The target is an anti-anti-sigma factor from Methanobacterium, or possibly one domain of it: MKITEKIDDNICKLFLDGKLHAYHSIELEKCVNRVIHSGCTCLLLNFKGVDYISSSGLRVVLSSLKQLKKSGGKMVLSNLHPYVMEVFEISGFKQIFEIYGSEEEALKSFEV

The starting design was a 63-residue helical minibinder: MSEIEEVKELAKSMRSYTFEDLLNGDDPAFEDVFFSIIEPIIRFLRKGTKEAREELRKFLFKD

The site was mostly helical. It combined the target's hydrophobic L58, L62, L65, V87, I90, F93 and I96 with basic R59, K66, K69 and K70, acidic E86 and E89, and a loop running from Y52 to S54. The binder faced it with residues from all four of its helices. Every structure and outcome described here was predicted by modelling, and none was checked in the lab.

## Candidate 1: position 45

L45→Y, in the binder's third helix, ranked higher than the starting design and became the current lead. Leucine had rested against the target's E86, V87 and I90. Tyrosine stayed against E86 and I90 and added a hydrogen bond to E86, so a ring with a polar tip seemed to suit this partly greasy, partly charged patch. The gain came even though the binder's E39 lost its hydrogen bonds to target S55, and its R53 lost a salt bridge to E86.

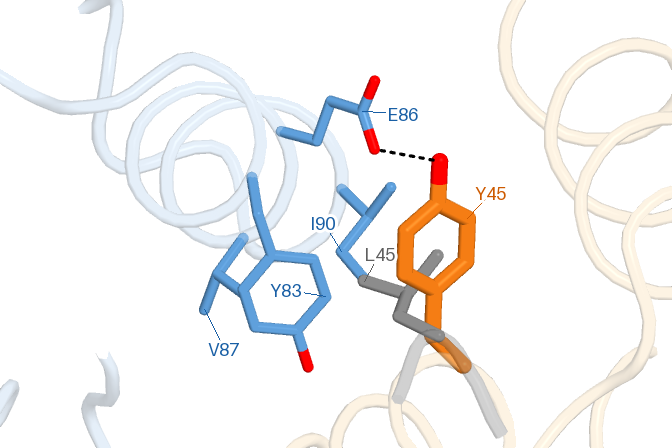
L45→Y near Y83, E86, V87 and I90, with the old side chain gray, the new one orange and target residues blue. Dashes in these pictures mark polar contacts in a single prediction; only those that persist from model to model count as bonds in the text.

## Candidate 2: position 39

With E39→G, the design ranked about level with the current lead, which was kept. The glutamate, in helix 3, had leaned on the target's S55, whereas glycine only grazed it. That side-chain contact apparently contributed little.

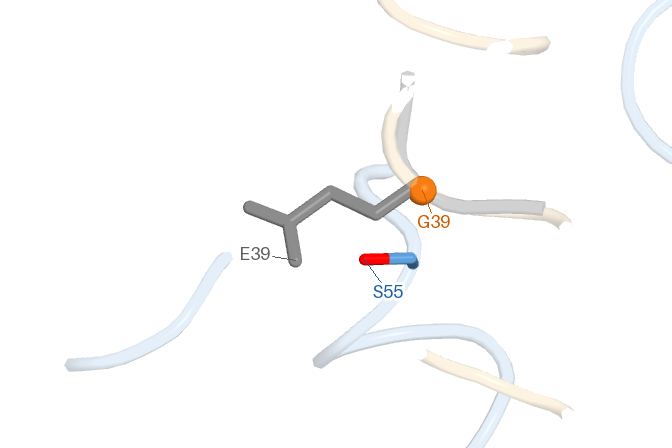
E39→G beside the target's S55.

## Candidate 3: position 11

The replacement A11→Q in helix 1 ranked lower. Alanine had made no lasting contact with the target, and glutamine just brushed its I90. A longer polar side chain may have been awkward beside that hydrophobic residue, but so faint a contact explained little.

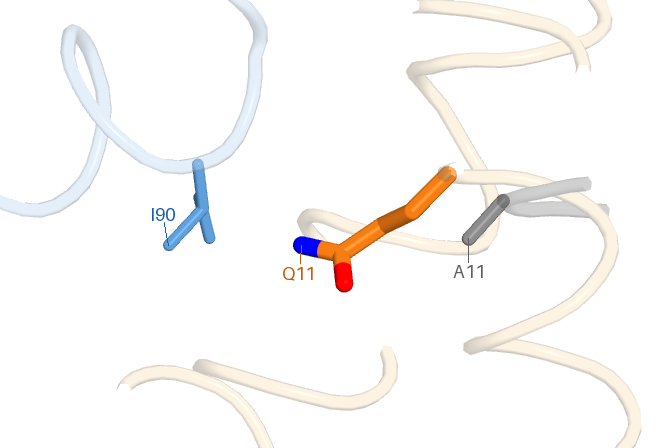
A11→Q with the target's I90.

## Candidate 4: position 56

L56→H in helix 4 lowered the ranking. In the current lead, the leucine no longer touched the target consistently, while histidine settled against target I90. An added contact was therefore no guarantee of improvement. The more polar ring may have been a poor neighbour for isoleucine, or a poor substitute for leucine in the binder's own packing.

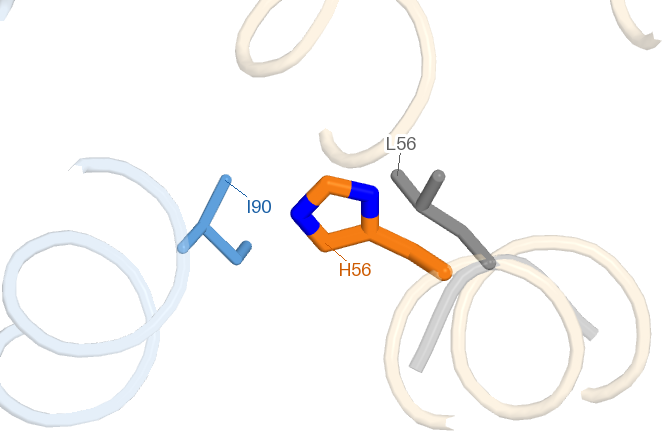
L56→H and the target's I90.

## Candidate 5: positions 19 and 38

Together, F19→V and I38→L ranked higher, and both were carried forward in the new lead. In helix 2, phenylalanine had lain against the target's Q95 and I96; the smaller valine met G92, F93 and I96. In helix 3, isoleucine had only skimmed target L58 and S91, while leucine sat firmly against S91, which the binder's M14 stopped contacting.

Both new side chains plausibly fitted the surface around target S91 to F93 more closely. Neither was tried alone, so the credit could not be divided.

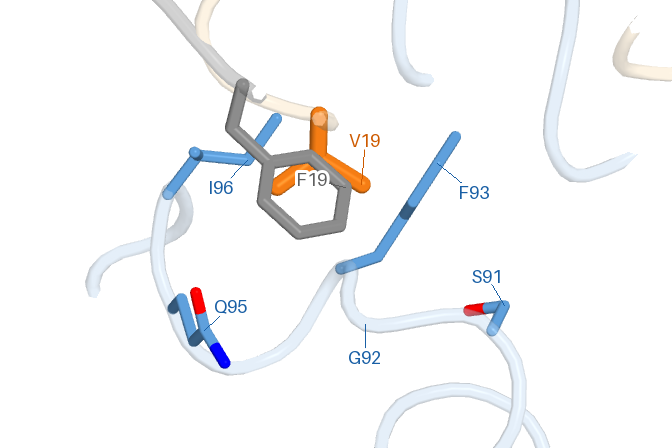
F19→V among the target's S91, G92, F93, Q95 and I96.

## Candidate 6: position 42

I42→V made no real difference to the ranking and was not kept. Isoleucine had reached from helix 3 to the target's S55 and V87. Valine, one carbon shorter, retained only V87, which suggested that this hydrophobic contact was enough.

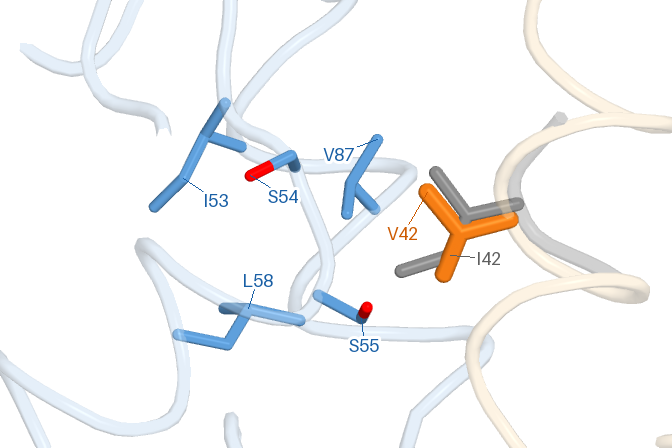
I42→V facing the target's I53, S54, S55, L58 and V87.

## Candidate 7: position 35

The candidate carrying F35→I ranked below the current lead. From helix 3, the phenylalanine ring had spanned the target's S55, L58, R59, L62 and F93. Isoleucine held on to S55 and R59 but lost the hydrophobic partners, so it was probably too small to fill this spot. A regained hydrogen bond from binder E39 to the backbone of S55 did not make up for it.

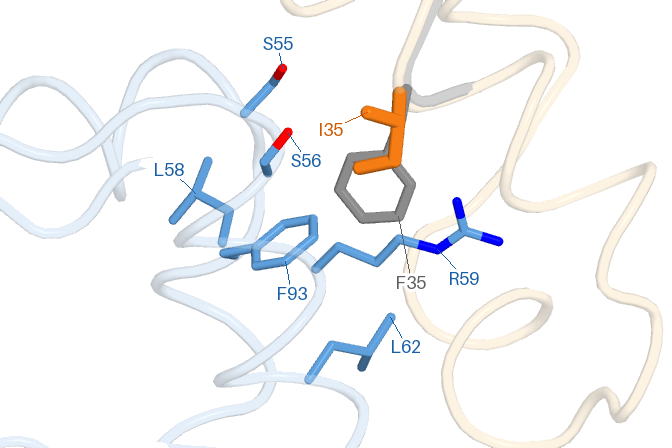
F35→I with the target's S55, S56, L58, R59, L62 and F93.

## Candidate 8: positions 20 and 28

Combining E20→S in helix 2 with P28→A in helix 3 sent the ranking far lower. The glutamate had been in light contact with target I96, and the proline with target R59; neither new residue maintained a contact. Such small losses hardly accounted for the drop. Proline may have helped shape the start of its helix, but the two effects were not separated.

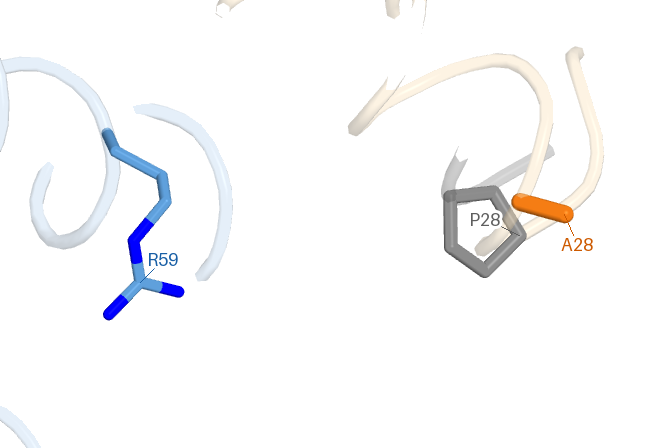
P28→A near the target's R59.

## Candidate 9: position 22

L22→R, in helix 2, ranked lower. Leucine had nestled against the target's F93 while its backbone hydrogen-bonded to K66. Arginine did neither, and the backbone bond passed to binder L23. Nearby, the binder's V19 came away from target G92 and F93, and L23 from L65. A positive charge was probably unwelcome on a hydrophobic patch bordered by lysines, and it seemed to unsettle the neighbouring residues too.

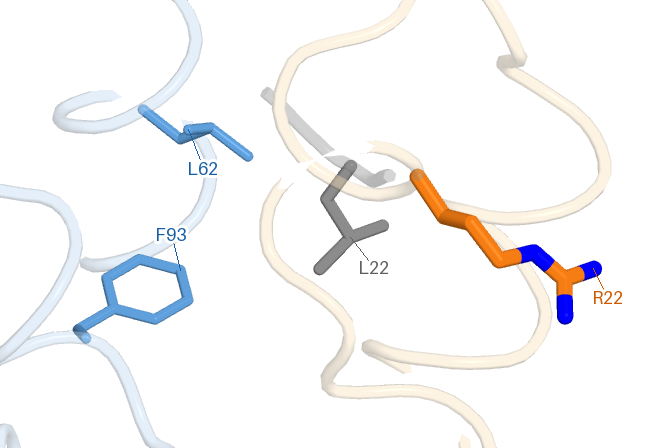
L22→R beside the target's L62 and F93.

## Candidate 10: position 45

Y45→L, which restored the original residue, ranked lower than the current lead. Leucine still touched the target's E86 and I90 but gave up tyrosine's contact with Y83 and its hydrogen bond to E86. New contacts elsewhere, including a salt bridge from binder R57 to E86, did not compensate. This agreed with candidate 1: tyrosine was preferred in both backgrounds.

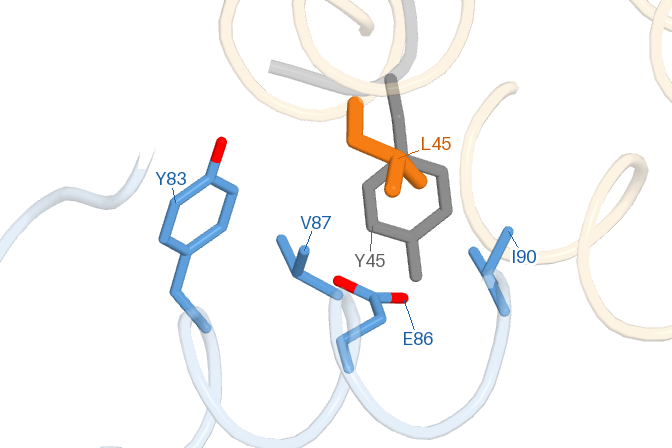
Y45→L with the target's Y83, E86, V87 and I90.

## Candidate 11: positions 35 and 53

The pair F35→L and R53→Q ranked far lower. Like isoleucine before it, leucine at 35 kept the target's S55 and R59 and lost L58, L62 and F93. In helix 4, glutamine dropped arginine's faint contact with target Y83, and the binder's Y45 also parted from Y83.

New hydrogen bonds from binder E39 and R46 did not rescue the design. Candidate 7 made the missing ring a likely contributor, though the share due to R53→Q remained unknown.

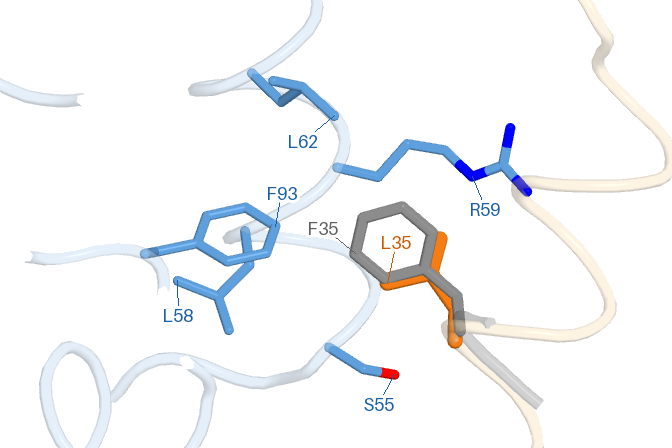
F35→L against the target's S55, L58, R59, L62 and F93.

## Candidate 12: positions 31 and 46

E31→D with R46→E, both in helix 3, left the ranking essentially unchanged, and neither was adopted. The shorter aspartate kept the salt bridge to target K66 but not the one to R59. Glutamate at 46 still lay against target Y52 and hydrogen-bonded to it, while losing Y83. The binder's V19 and L22 also slipped off F93. The charge reversal may have been tolerated because either side chain can hydrogen-bond with an uncharged tyrosine.

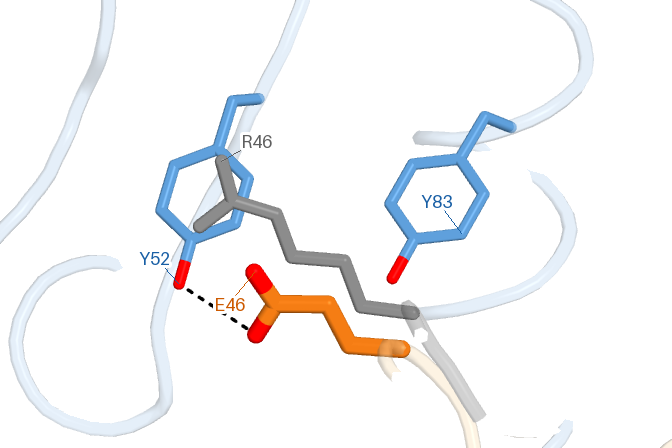
R46→E next to the target's Y52 and Y83.

## Candidate 13: position 23

L23→Y ranked on a par with the current lead, so leucine stayed. Tyrosine preserved this helix 2 position's contacts with the target's L65, K69 and I96 but missed L62, while binder N24 gained a hydrogen bond to K69. There seemed to be room for a ring, without any net benefit.

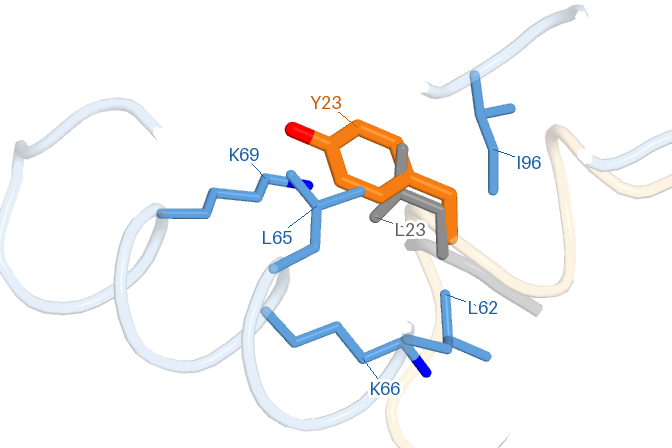
L23→Y among the target's L62, L65, K66, K69 and I96.

## Candidate 14: position 18

T18→S, in the loop before helix 2, ranked higher and was carried forward as the current lead. Neither threonine nor serine had a persistent contact with the target. Elsewhere, binder M14 returned to target S91, and binder R53 settled against Y83. Any benefit was presumably indirect, perhaps a small shift in how the loop placed the helices.

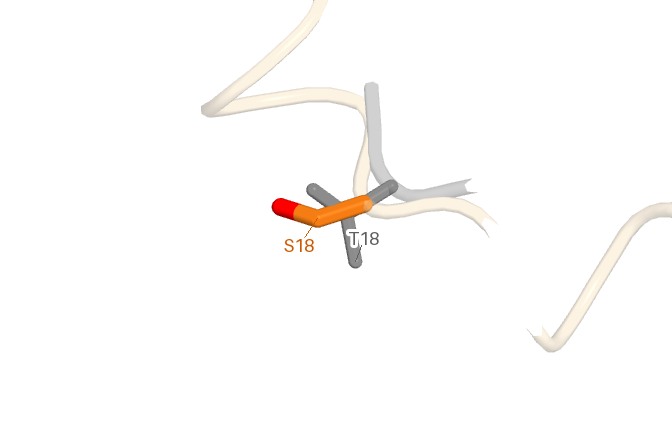
T18→S, with no target residue near enough to be drawn.

## Candidate 15: positions 60 and 63

A lower ranking followed L60→A and D63→Q. Leucine in helix 4 had covered part of the target's I90, which alanine could not reach, and residue 63 at the chain's end stayed clear of the target in both forms. Binder R57 gained a contact with target E86, while R53 left Y83. Lost hydrophobic cover on I90 was a plausible cause, although neither replacement was isolated.

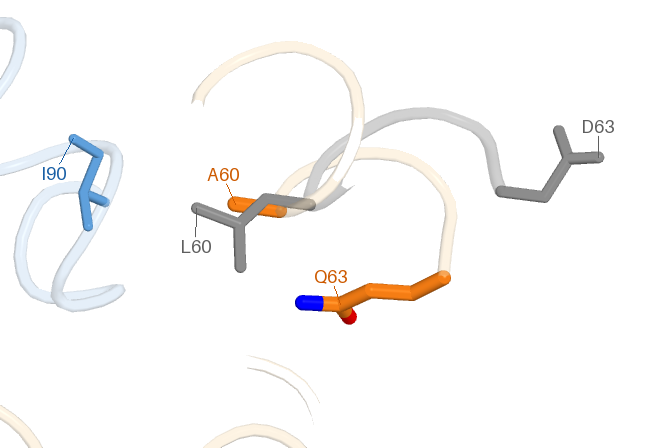
L60→A and D63→Q, with the target's I90.

## Candidate 16: position 20

For E20→F the ranking held steady, and the lead did not change. Glutamate had rested on the target's I96, and phenylalanine extended that contact to Q95. Binder D26 gained a salt bridge to target K70, while L23 lost touch with L62. These shifts may have cancelled out, and the position evidently did not require a negative charge.

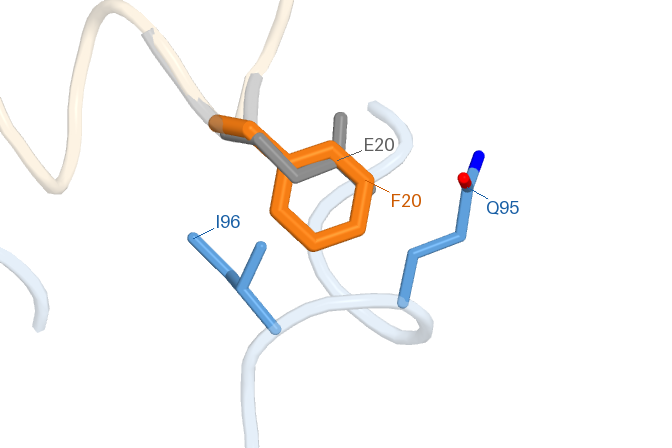
E20→F beside the target's Q95 and I96.

## Candidate 17: positions 14 and 53

M14→L together with R53→Q ranked lower. Methionine in helix 1 had pressed against the target's S91, whereas branched leucine only glanced off I90 and S91. Glutamine lost arginine's contact with target Y83, and binder F61 came away from I90. Shorter reach at either position could have been responsible, since neither replacement was tried by itself.

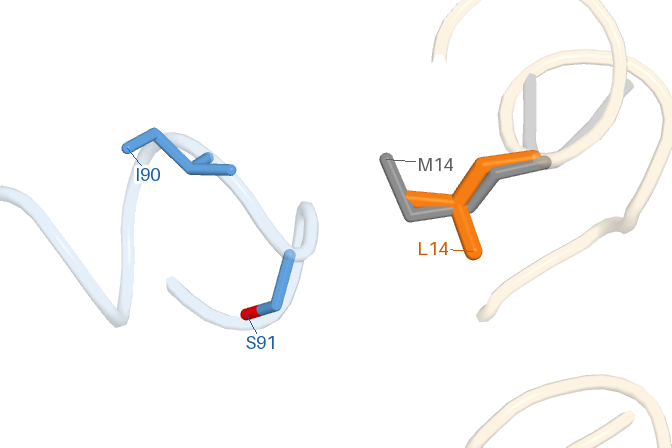
M14→L near the target's I90 and S91.

## Candidate 18: position 11

A11→Q, this time on the current lead, ranked far lower. As in candidate 3, glutamine made marginal contact with target I90 where alanine had made none. Here the binder's F61 also lost its hold on I90. The larger side chain may have crowded the helices around that residue, which would fit a drop in both backgrounds.

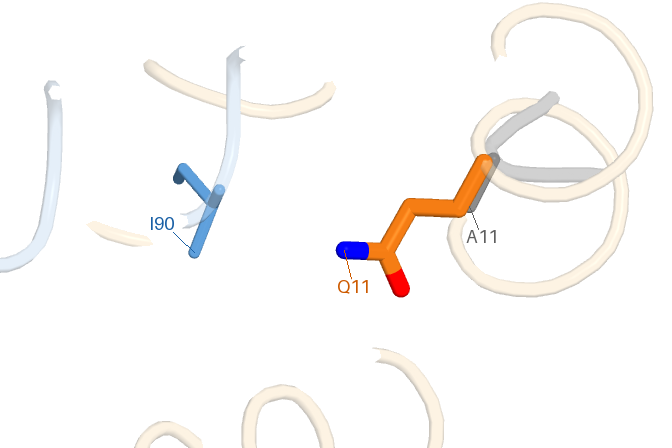
A11→Q alongside the target's I90.

## The final design

The best design overall was candidate 14, carrying T18→S, F19→V, I38→L and L45→Y. It ranked far higher than the start, and its interface was predicted with confidence.

Its sequence was: MSEIEEVKELAKSMRSYSVEDLLNGDDPAFEDVFFSILEPIIRFYRKGTKEAREELRKFLFKD

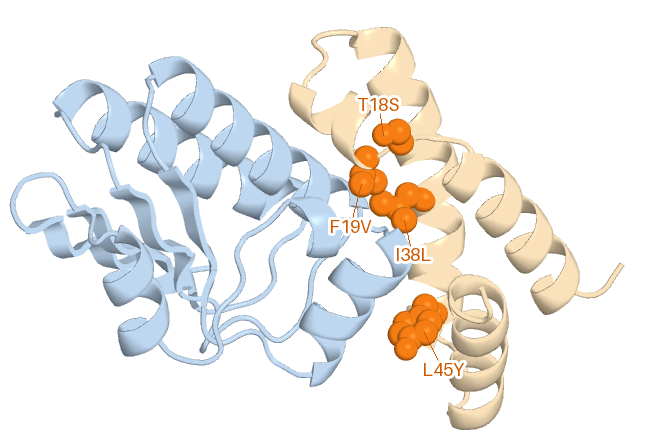
The final complex, with the target pale blue, the binder pale orange and side chains that differ from the start shown as orange spheres.

## What this target wants from a binder

The predictions favored hydrophobic cover over the target's L58, L62, F93 and I96. That meant an aromatic ring at binder position 35 and leucine at 22, with V19 and L38 favored as a pair. Around target Y83, E86 and I90, they favored tyrosine at 45 for its combination of packing and hydrogen bonding. Binder L60 and F61 completed the cover on I90, and serine was preferred at 18, away from the interface.

Complementary charges flanked these patches, with binder E31 and D32 meeting target R59, E31 also meeting K66, and R57 meeting E89. Their individual value was not isolated. Binder positions 23, 39 and 42 tolerated the replacements tried, as did 31 and 46 together, and 20 accepted phenylalanine.

The predictions argued against aliphatic residues in place of F35, arginine at 22, and glutamine at 11 or histidine at 56, both beside target I90. Changes to M14, P28, R53 and L60 ranked lower only as parts of pairs, so the case for keeping each of those was less certain.